# Side-chain edits in a minibinder against an archaeal type III secretion chaperone

The starting design was an 87-residue minibinder that met its target, an archaeal type III secretion system chaperone, through helix 1, the following loop and helix 4.

Target sequence: MLTLSIVDHIASLLDSVDIKYTREDNVLMMRWKTDHFEDLKIKIVTNKDESWAYIVAPFTNFYEVEETKRMKLAYDMLKESWKANGVKFAIDDDDDIIVIAETNDTDLTGEEVRTLVGHVVHACDTLWEIYPA

Starting design: MSIEDMSREELEALLATTNEYLWDGSYQTLDGESDNGGSIEELLEDYPEVAEYLRARYGFVLEEHDDDEAWNFAQRFADDLRAELAA

Predicted complex (target, then binder):
């Protein structure tokens, strides 16, 4: 009997809905063309005990944003996180701005994975719109 | 070609190479469109042994399959390499 990792399972779900990805170890990598991005990179990773999967789009470091514009960006990220379904804007432990969706659903379907990826993609376009020039 | 006869170093190198071609072919939109076609054709041209493996094991013939199917067979090849490395 073979035991699939959560990454193996998610990879099979991506296959079932014809989403293209590459894999290095336990990271799945995707490239997306969106309304605002010509080559948006999204990765799927897990926590250490594989109890959670995360669909993550990393962006620039928060402190690279012009100082006078940081408060407005942070405020807008919080307000947009309230509006978004199943996805949030965050600043991670390295102070990088990210868009992230998460799931611990063991009964996840391919269509549900497609939906979560879609939420991340759409939120990334929102981030582009609020991001200071 | 028999991946069971390859060294670990050879398997890792071929997997890394296969992933580079898969990465180049993975450009997509939410509508399901892909406009990075042809990268898997290049893999099979550059590495005819991969084409022979896919033909022998899965009956894959590039001319009989569309780009999405070709990408899927290349991904299956990468999965086979990963399984051999894990053995």

In helix 1, Asn19 hydrogen-bonded to the backbone of target Arg23, and Trp23 lay against target Thr22, Met29, Met30, Arg31 and Lys41. The binder's loop ran past target Lys20, Trp32 and Lys33. In helix 4, Asp68 formed a salt bridge with target Lys20, and Trp71 rested against target Lys20 and Tyr21.

All structures, and all judgments of whether binding rose, fell or held, were computed rather than measured. Each variant carried one edit to the best design so far, the incumbent.

## Glutamate in place of Tyr27

Binder Tyr27, in the loop, touched target Arg31, Lys33 and Glu38 and hydrogen-bonded to the Glu38 backbone. With glutamate there, predicted binding was higher, and the variant became the incumbent.

Glu27 still lay against target Lys33, and binder Ser34 gained contact with target Lys20. An acid may suit the nearby lysine, but it also sat close to the like charge of Glu38, so the contacts explained the gain only partly.

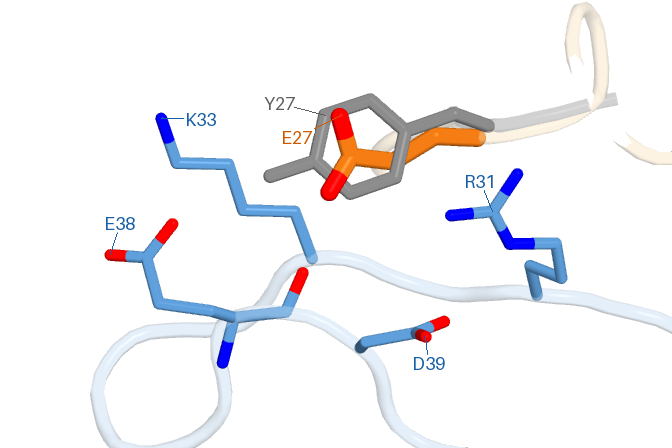
Glutamate (orange) in place of Tyr27 (gray), with target Arg31, Lys33, Glu38 and Asp39 (blue). The close-ups each come from a single predicted structure, whose polar contacts are dashed; the text goes by what most predictions agree on, which may be fewer bonds.

## Isoleucine in place of Leu30

The loop's Leu30 nestled against target Trp32, Gly118, Val121 and His122. The binder bearing isoleucine was predicted to underperform the incumbent.

Ile30 kept Trp32 and Val121 and made a backbone hydrogen bond to target Arg114, but lost Gly118 and His122. Branching nearer the backbone probably fitted this largely nonpolar patch less well.

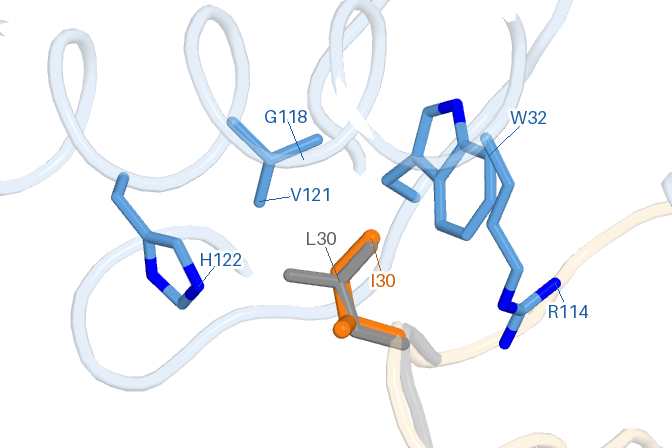
Isoleucine in place of Leu30, with target Trp32, Arg114, Gly118, Val121 and His122.

## Aspartate in place of Gln28

Binder Gln28 touched target Lys20 and Trp32, hydrogen-bonded to the Lys20 backbone, and paired backbone to backbone with target Arg31 and Lys33. The predicted effect of aspartate was much weaker binding.

The variant could not be placed reliably on the target. Aspartate is shorter and lacks an amide hydrogen to donate, so it may have forfeited the bond to Lys20.

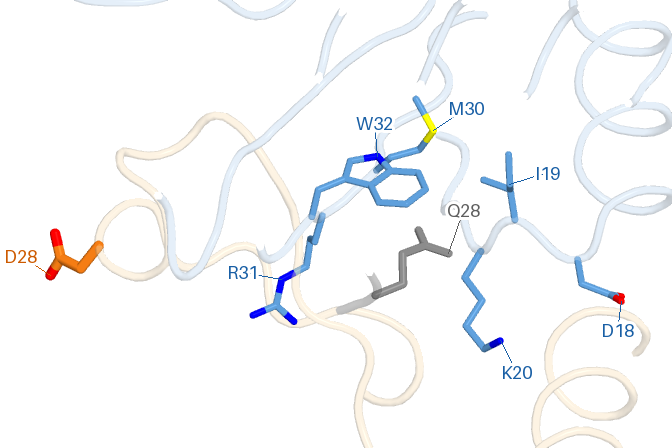
Aspartate in place of Gln28, overlaid on the earlier pose, with target residues including Lys20, Arg31 and Trp32.

## Isoleucine in place of Gln28

The same glutamine, with its hydrogen bonds and its contact with target Trp32, was next exchanged for a nonpolar residue. The isoleucine mutant was expected to bind far less avidly than the incumbent.

Again no dependable pose emerged. Failure with both an acid and a hydrocarbon suggested that glutamine's reach and amide were needed together.

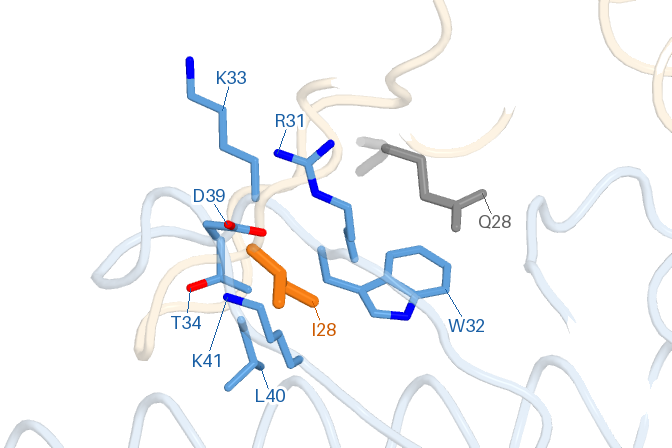
Isoleucine in place of Gln28, overlaid on the earlier pose, with target residues including Arg31, Trp32 and Lys33.

## Glutamate in place of Arg82

Arg82, in helix 4, lay against target Arg23 and hydrogen-bonded to its backbone. The glutamate variant was expected to bind much more weakly than the incumbent.

Glu82 held no lasting contact, and binder Gln75 lost its hydrogen bond to target Tyr21. Although the edit removed a pairing of like charges, arginine's contacts apparently mattered more.

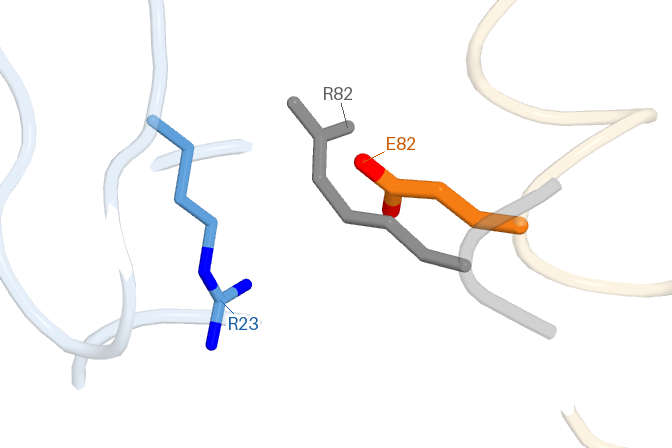
Glutamate in place of Arg82, with target Arg23.

## Arginine in place of Gln75

Gln75, also in helix 4, rested against target Tyr21 and hydrogen-bonded to its backbone. For arginine, computed binding was higher, and this variant became the incumbent, retaining Glu27.

Arg75 still touched and hydrogen-bonded to Tyr21, and it added a salt bridge with target Asp15. The long cation probably helped by pairing with an acid that also lay near binder Asp79.

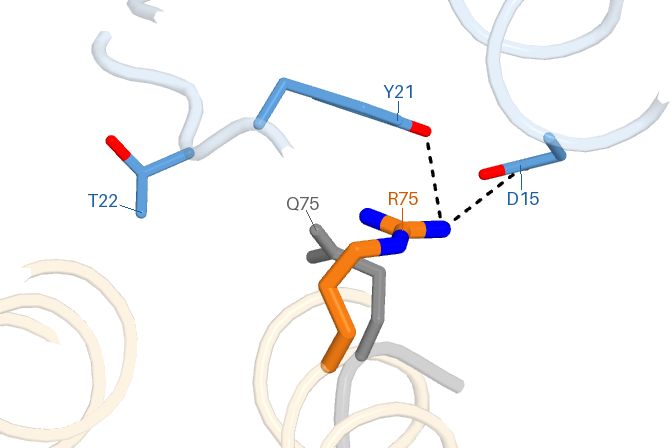
Arginine in place of Gln75, with target Asp15, Tyr21 and Thr22.

## Proline in place of Ser26

Binder Ser26, in the loop, only grazed target Lys20 and Arg31. The binder bearing proline fell far short of the incumbent in predicted binding.

Its position on the target was unresolved. Proline restricts the backbone and removes an amide hydrogen, which may have distorted the loop leading to binder Gln28 and Leu30.

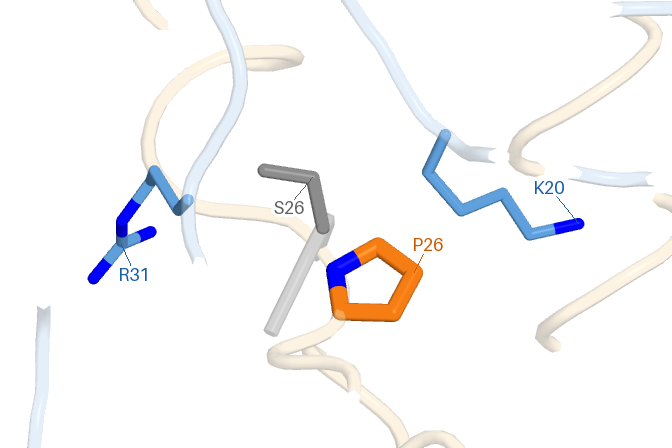
Proline in place of Ser26, with target Lys20 and Arg31.

## Alanine in place of Gly32

Binder Gly32, further along the loop, made only marginal contact with target Arg114. The predicted effect of alanine was a large loss of binding.

No reliable complex was obtained, and so faint a contact could not explain that. The loop may require backbone angles that only glycine readily adopts.

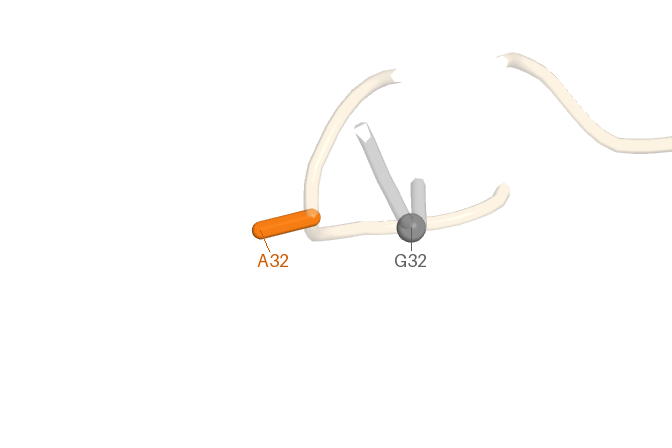
Alanine in place of Gly32, with no target residue close enough to draw.

## Lysine in place of Arg82

In the incumbent, binder Arg82 still lay against target Arg23 despite their shared charge. The lysine mutant was expected to bind far less avidly.

Lys82 made no persistent contact, so positive charge alone seemed insufficient. Arginine's flat guanidinium group can stack against another arginine, which lysine's amine cannot reproduce.

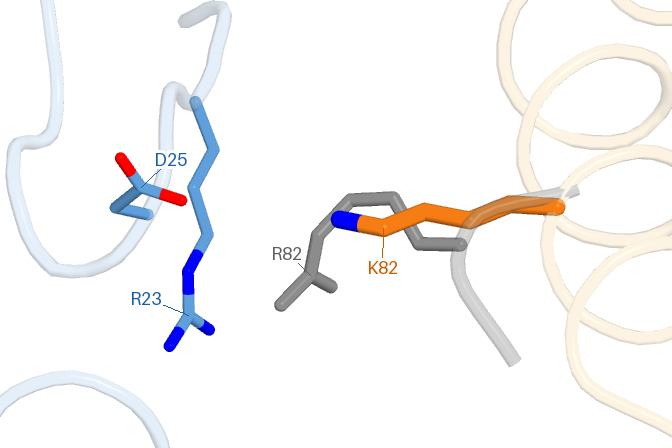
Lysine in place of Arg82, with target Arg23 and Asp25.

## Asparagine in place of Asp24

Asp24, in helix 1, hydrogen-bonded through its backbone to target Arg31. The asparagine variant was expected to bind more tightly and became the incumbent, retaining Glu27 and Arg75.

Asn24 made the same bond, so the contacts did not explain the gain. Removing a charge from this very acidic binder may have eased repulsion.

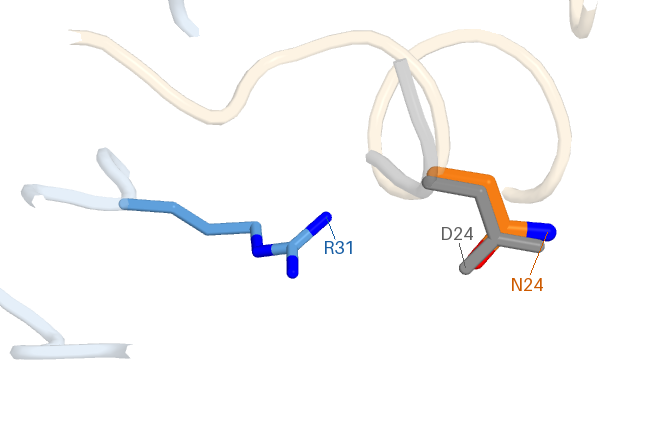
Asparagine in place of Asp24, with target Arg31.

## Arginine in place of Leu30

Binder Leu30 still covered target Trp32, Gly118, Val121 and His122. With arginine there, modelled binding was lower.

Arg30 retained only Val121. Binder Asn24 lost its bond to target Arg31, binder Ser34 lost its hold on target Lys20, and binder Glu27 approached the like charge of target Asp39. A long, charged side chain apparently fitted poorly and disturbed the loop.

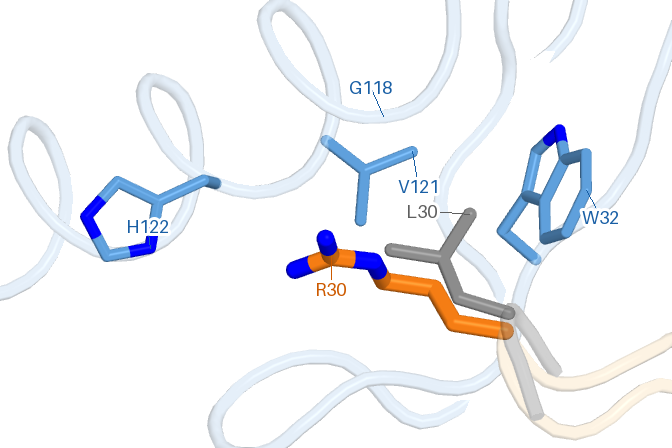
Arginine in place of Leu30, with target Trp32, Gly118, Val121 and His122.

## Aspartate in place of Asn36

The loop's Asn36 just brushed target Lys20. The binder bearing aspartate was predicted to perform like the incumbent, which was kept.

Asp36 was equally peripheral, probably too loosely engaged with the lysine for its charge to help.

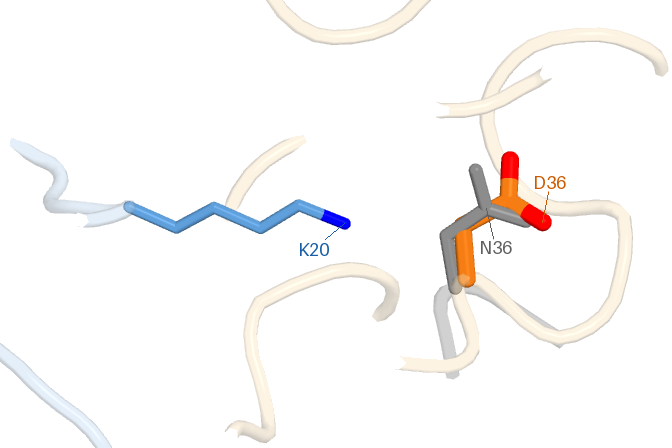
Aspartate in place of Asn36, with target Lys20.

## Serine in place of Leu30

Binder Leu30, seated between target Trp32 and the helix bearing Val121, was next exchanged for a small polar residue. The computed effect of serine was weaker binding.

Ser30 only skimmed target Trp32 and Lys33. Together with isoleucine and arginine, this suggested that the patch rewarded leucine's shape as well as its nonpolar character.

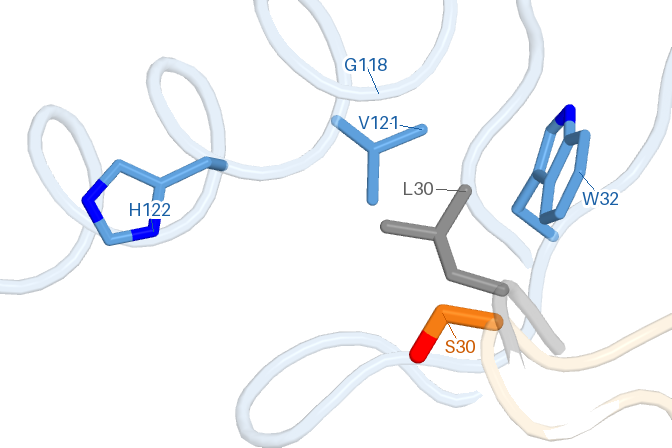
Serine in place of Leu30, with target Trp32, Gly118, Val121 and His122.

## Alanine in place of Ser39

Ser39, in helix 2, had no regular contact with the target. The alanine mutant was expected to bind about as avidly as the incumbent and was not carried forward.

Ala39 likewise stayed clear of the interface, which probably accounted for the tolerance.

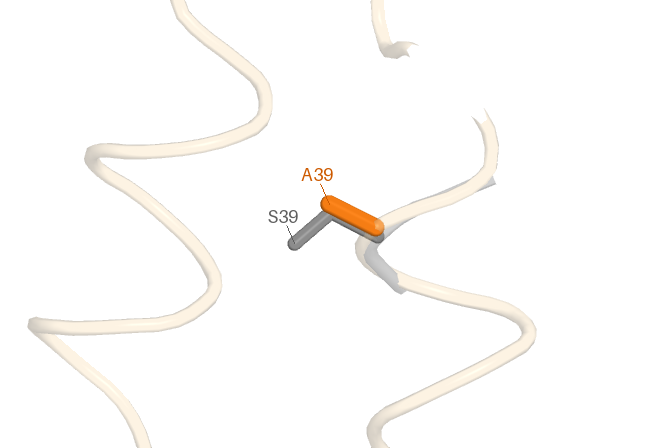
Alanine in place of Ser39, with no target residue close enough to draw.

## Alanine in place of Arg82

By this stage binder Arg82 formed a salt bridge with target Asp8 while lying against target Arg23. The alanine variant was expected to bind much more weakly than the incumbent.

Ala82 held neither contact, and binder Asn19 lost its bond to the Arg23 backbone. Glutamate, lysine and alanine had all disengaged, pointing to a need for arginine's length and guanidinium group.

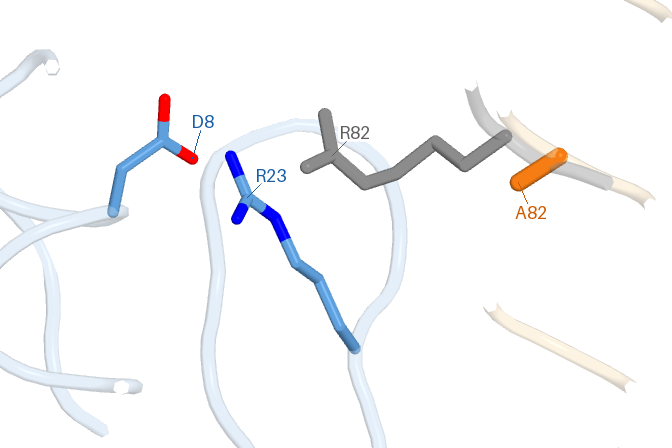
Alanine in place of Arg82, with target Asp8 and Arg23.

## Threonine in place of Asp66

Binder Asp66, in a loop before helix 4, did not consistently touch the target. For threonine, predicted binding was about level, and the incumbent stood.

Thr66 also made no lasting contact. Removing an acid was evidently not helpful everywhere.

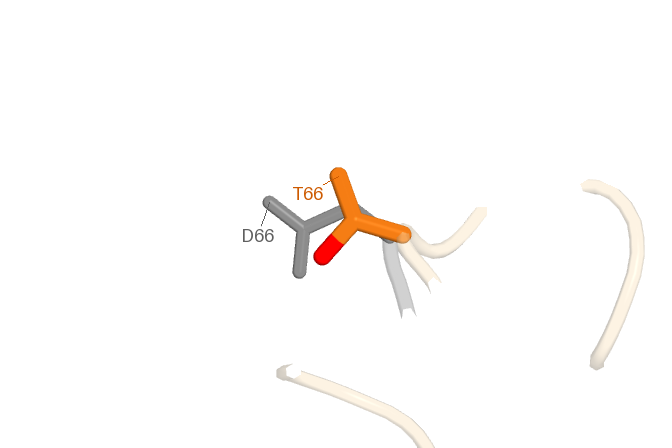
Threonine in place of Asp66, with no target residue close enough to draw.

## Glutamine in place of Asn24

Binder Asn24 engaged target Arg31 through its backbone. The binder bearing glutamine was predicted to perform like the incumbent and was not adopted.

Gln24 preserved that bond. The two neutral amides seemed interchangeable, consistent with charge mattering more than length here.

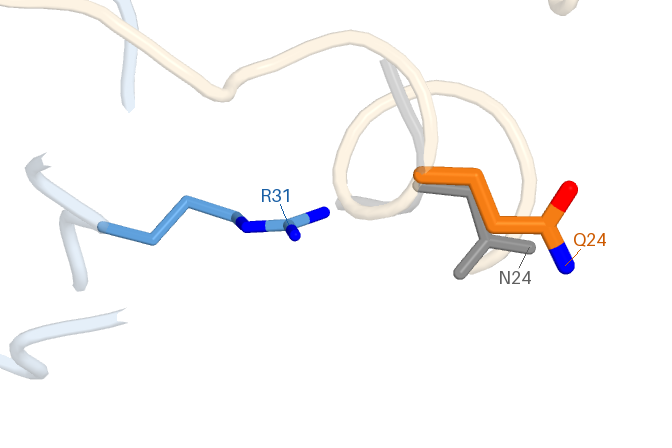
Glutamine in place of Asn24, with target Arg31.

## The resulting design

The best design combined asparagine in place of Asp24, glutamate in place of Tyr27 and arginine in place of Gln75. Its interface was modelled with confidence, and its predicted binding was far better than that of the start.

Final design: MSIEDMSREELEALLATTNEYLWNGSEQTLDGESDNGGSIEELLEDYPEVAEYLRARYGFVLEEHDDDEAWNFARRFADDLRAELAA

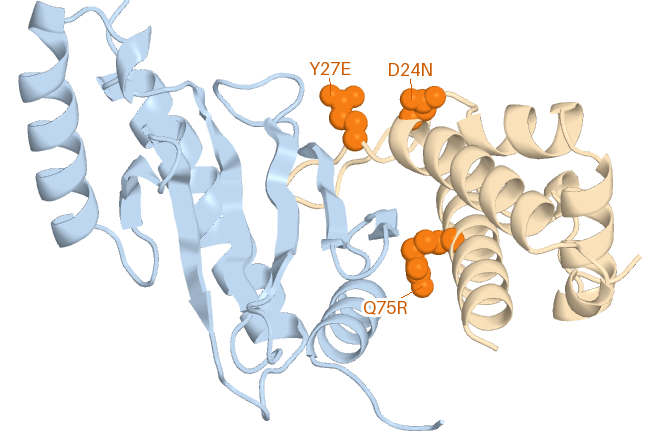
The whole final complex, with the target pale blue, the binder pale orange and side chains that differ from the start as orange spheres.

## What this target wants from a binder

In the binder's loop, the predictions favored glutamine at 28, bonding to the backbone of target Lys20, and leucine at 30, covering target Trp32, Gly118, Val121 and His122. In helix 4 they favored arginine at 75, beside target Asp15 and Tyr21, and at 82, beside target Asp8 and Arg23. They also preferred a neutral amide to aspartate at 24, and glutamate to tyrosine at 27. Binder Asn19, Trp23, Asp68 and Trp71 contributed to both the starting and final interfaces but were never varied.

The predictions argued against replacing binder Gln28, Leu30 or Arg82, even with close relatives such as isoleucine at 30 or lysine at 82. They also disfavored proline at 26 and alanine at 32, where loop shape probably mattered more than direct contact. The edits at peripheral positions 36, 39 and 66 made little predicted difference.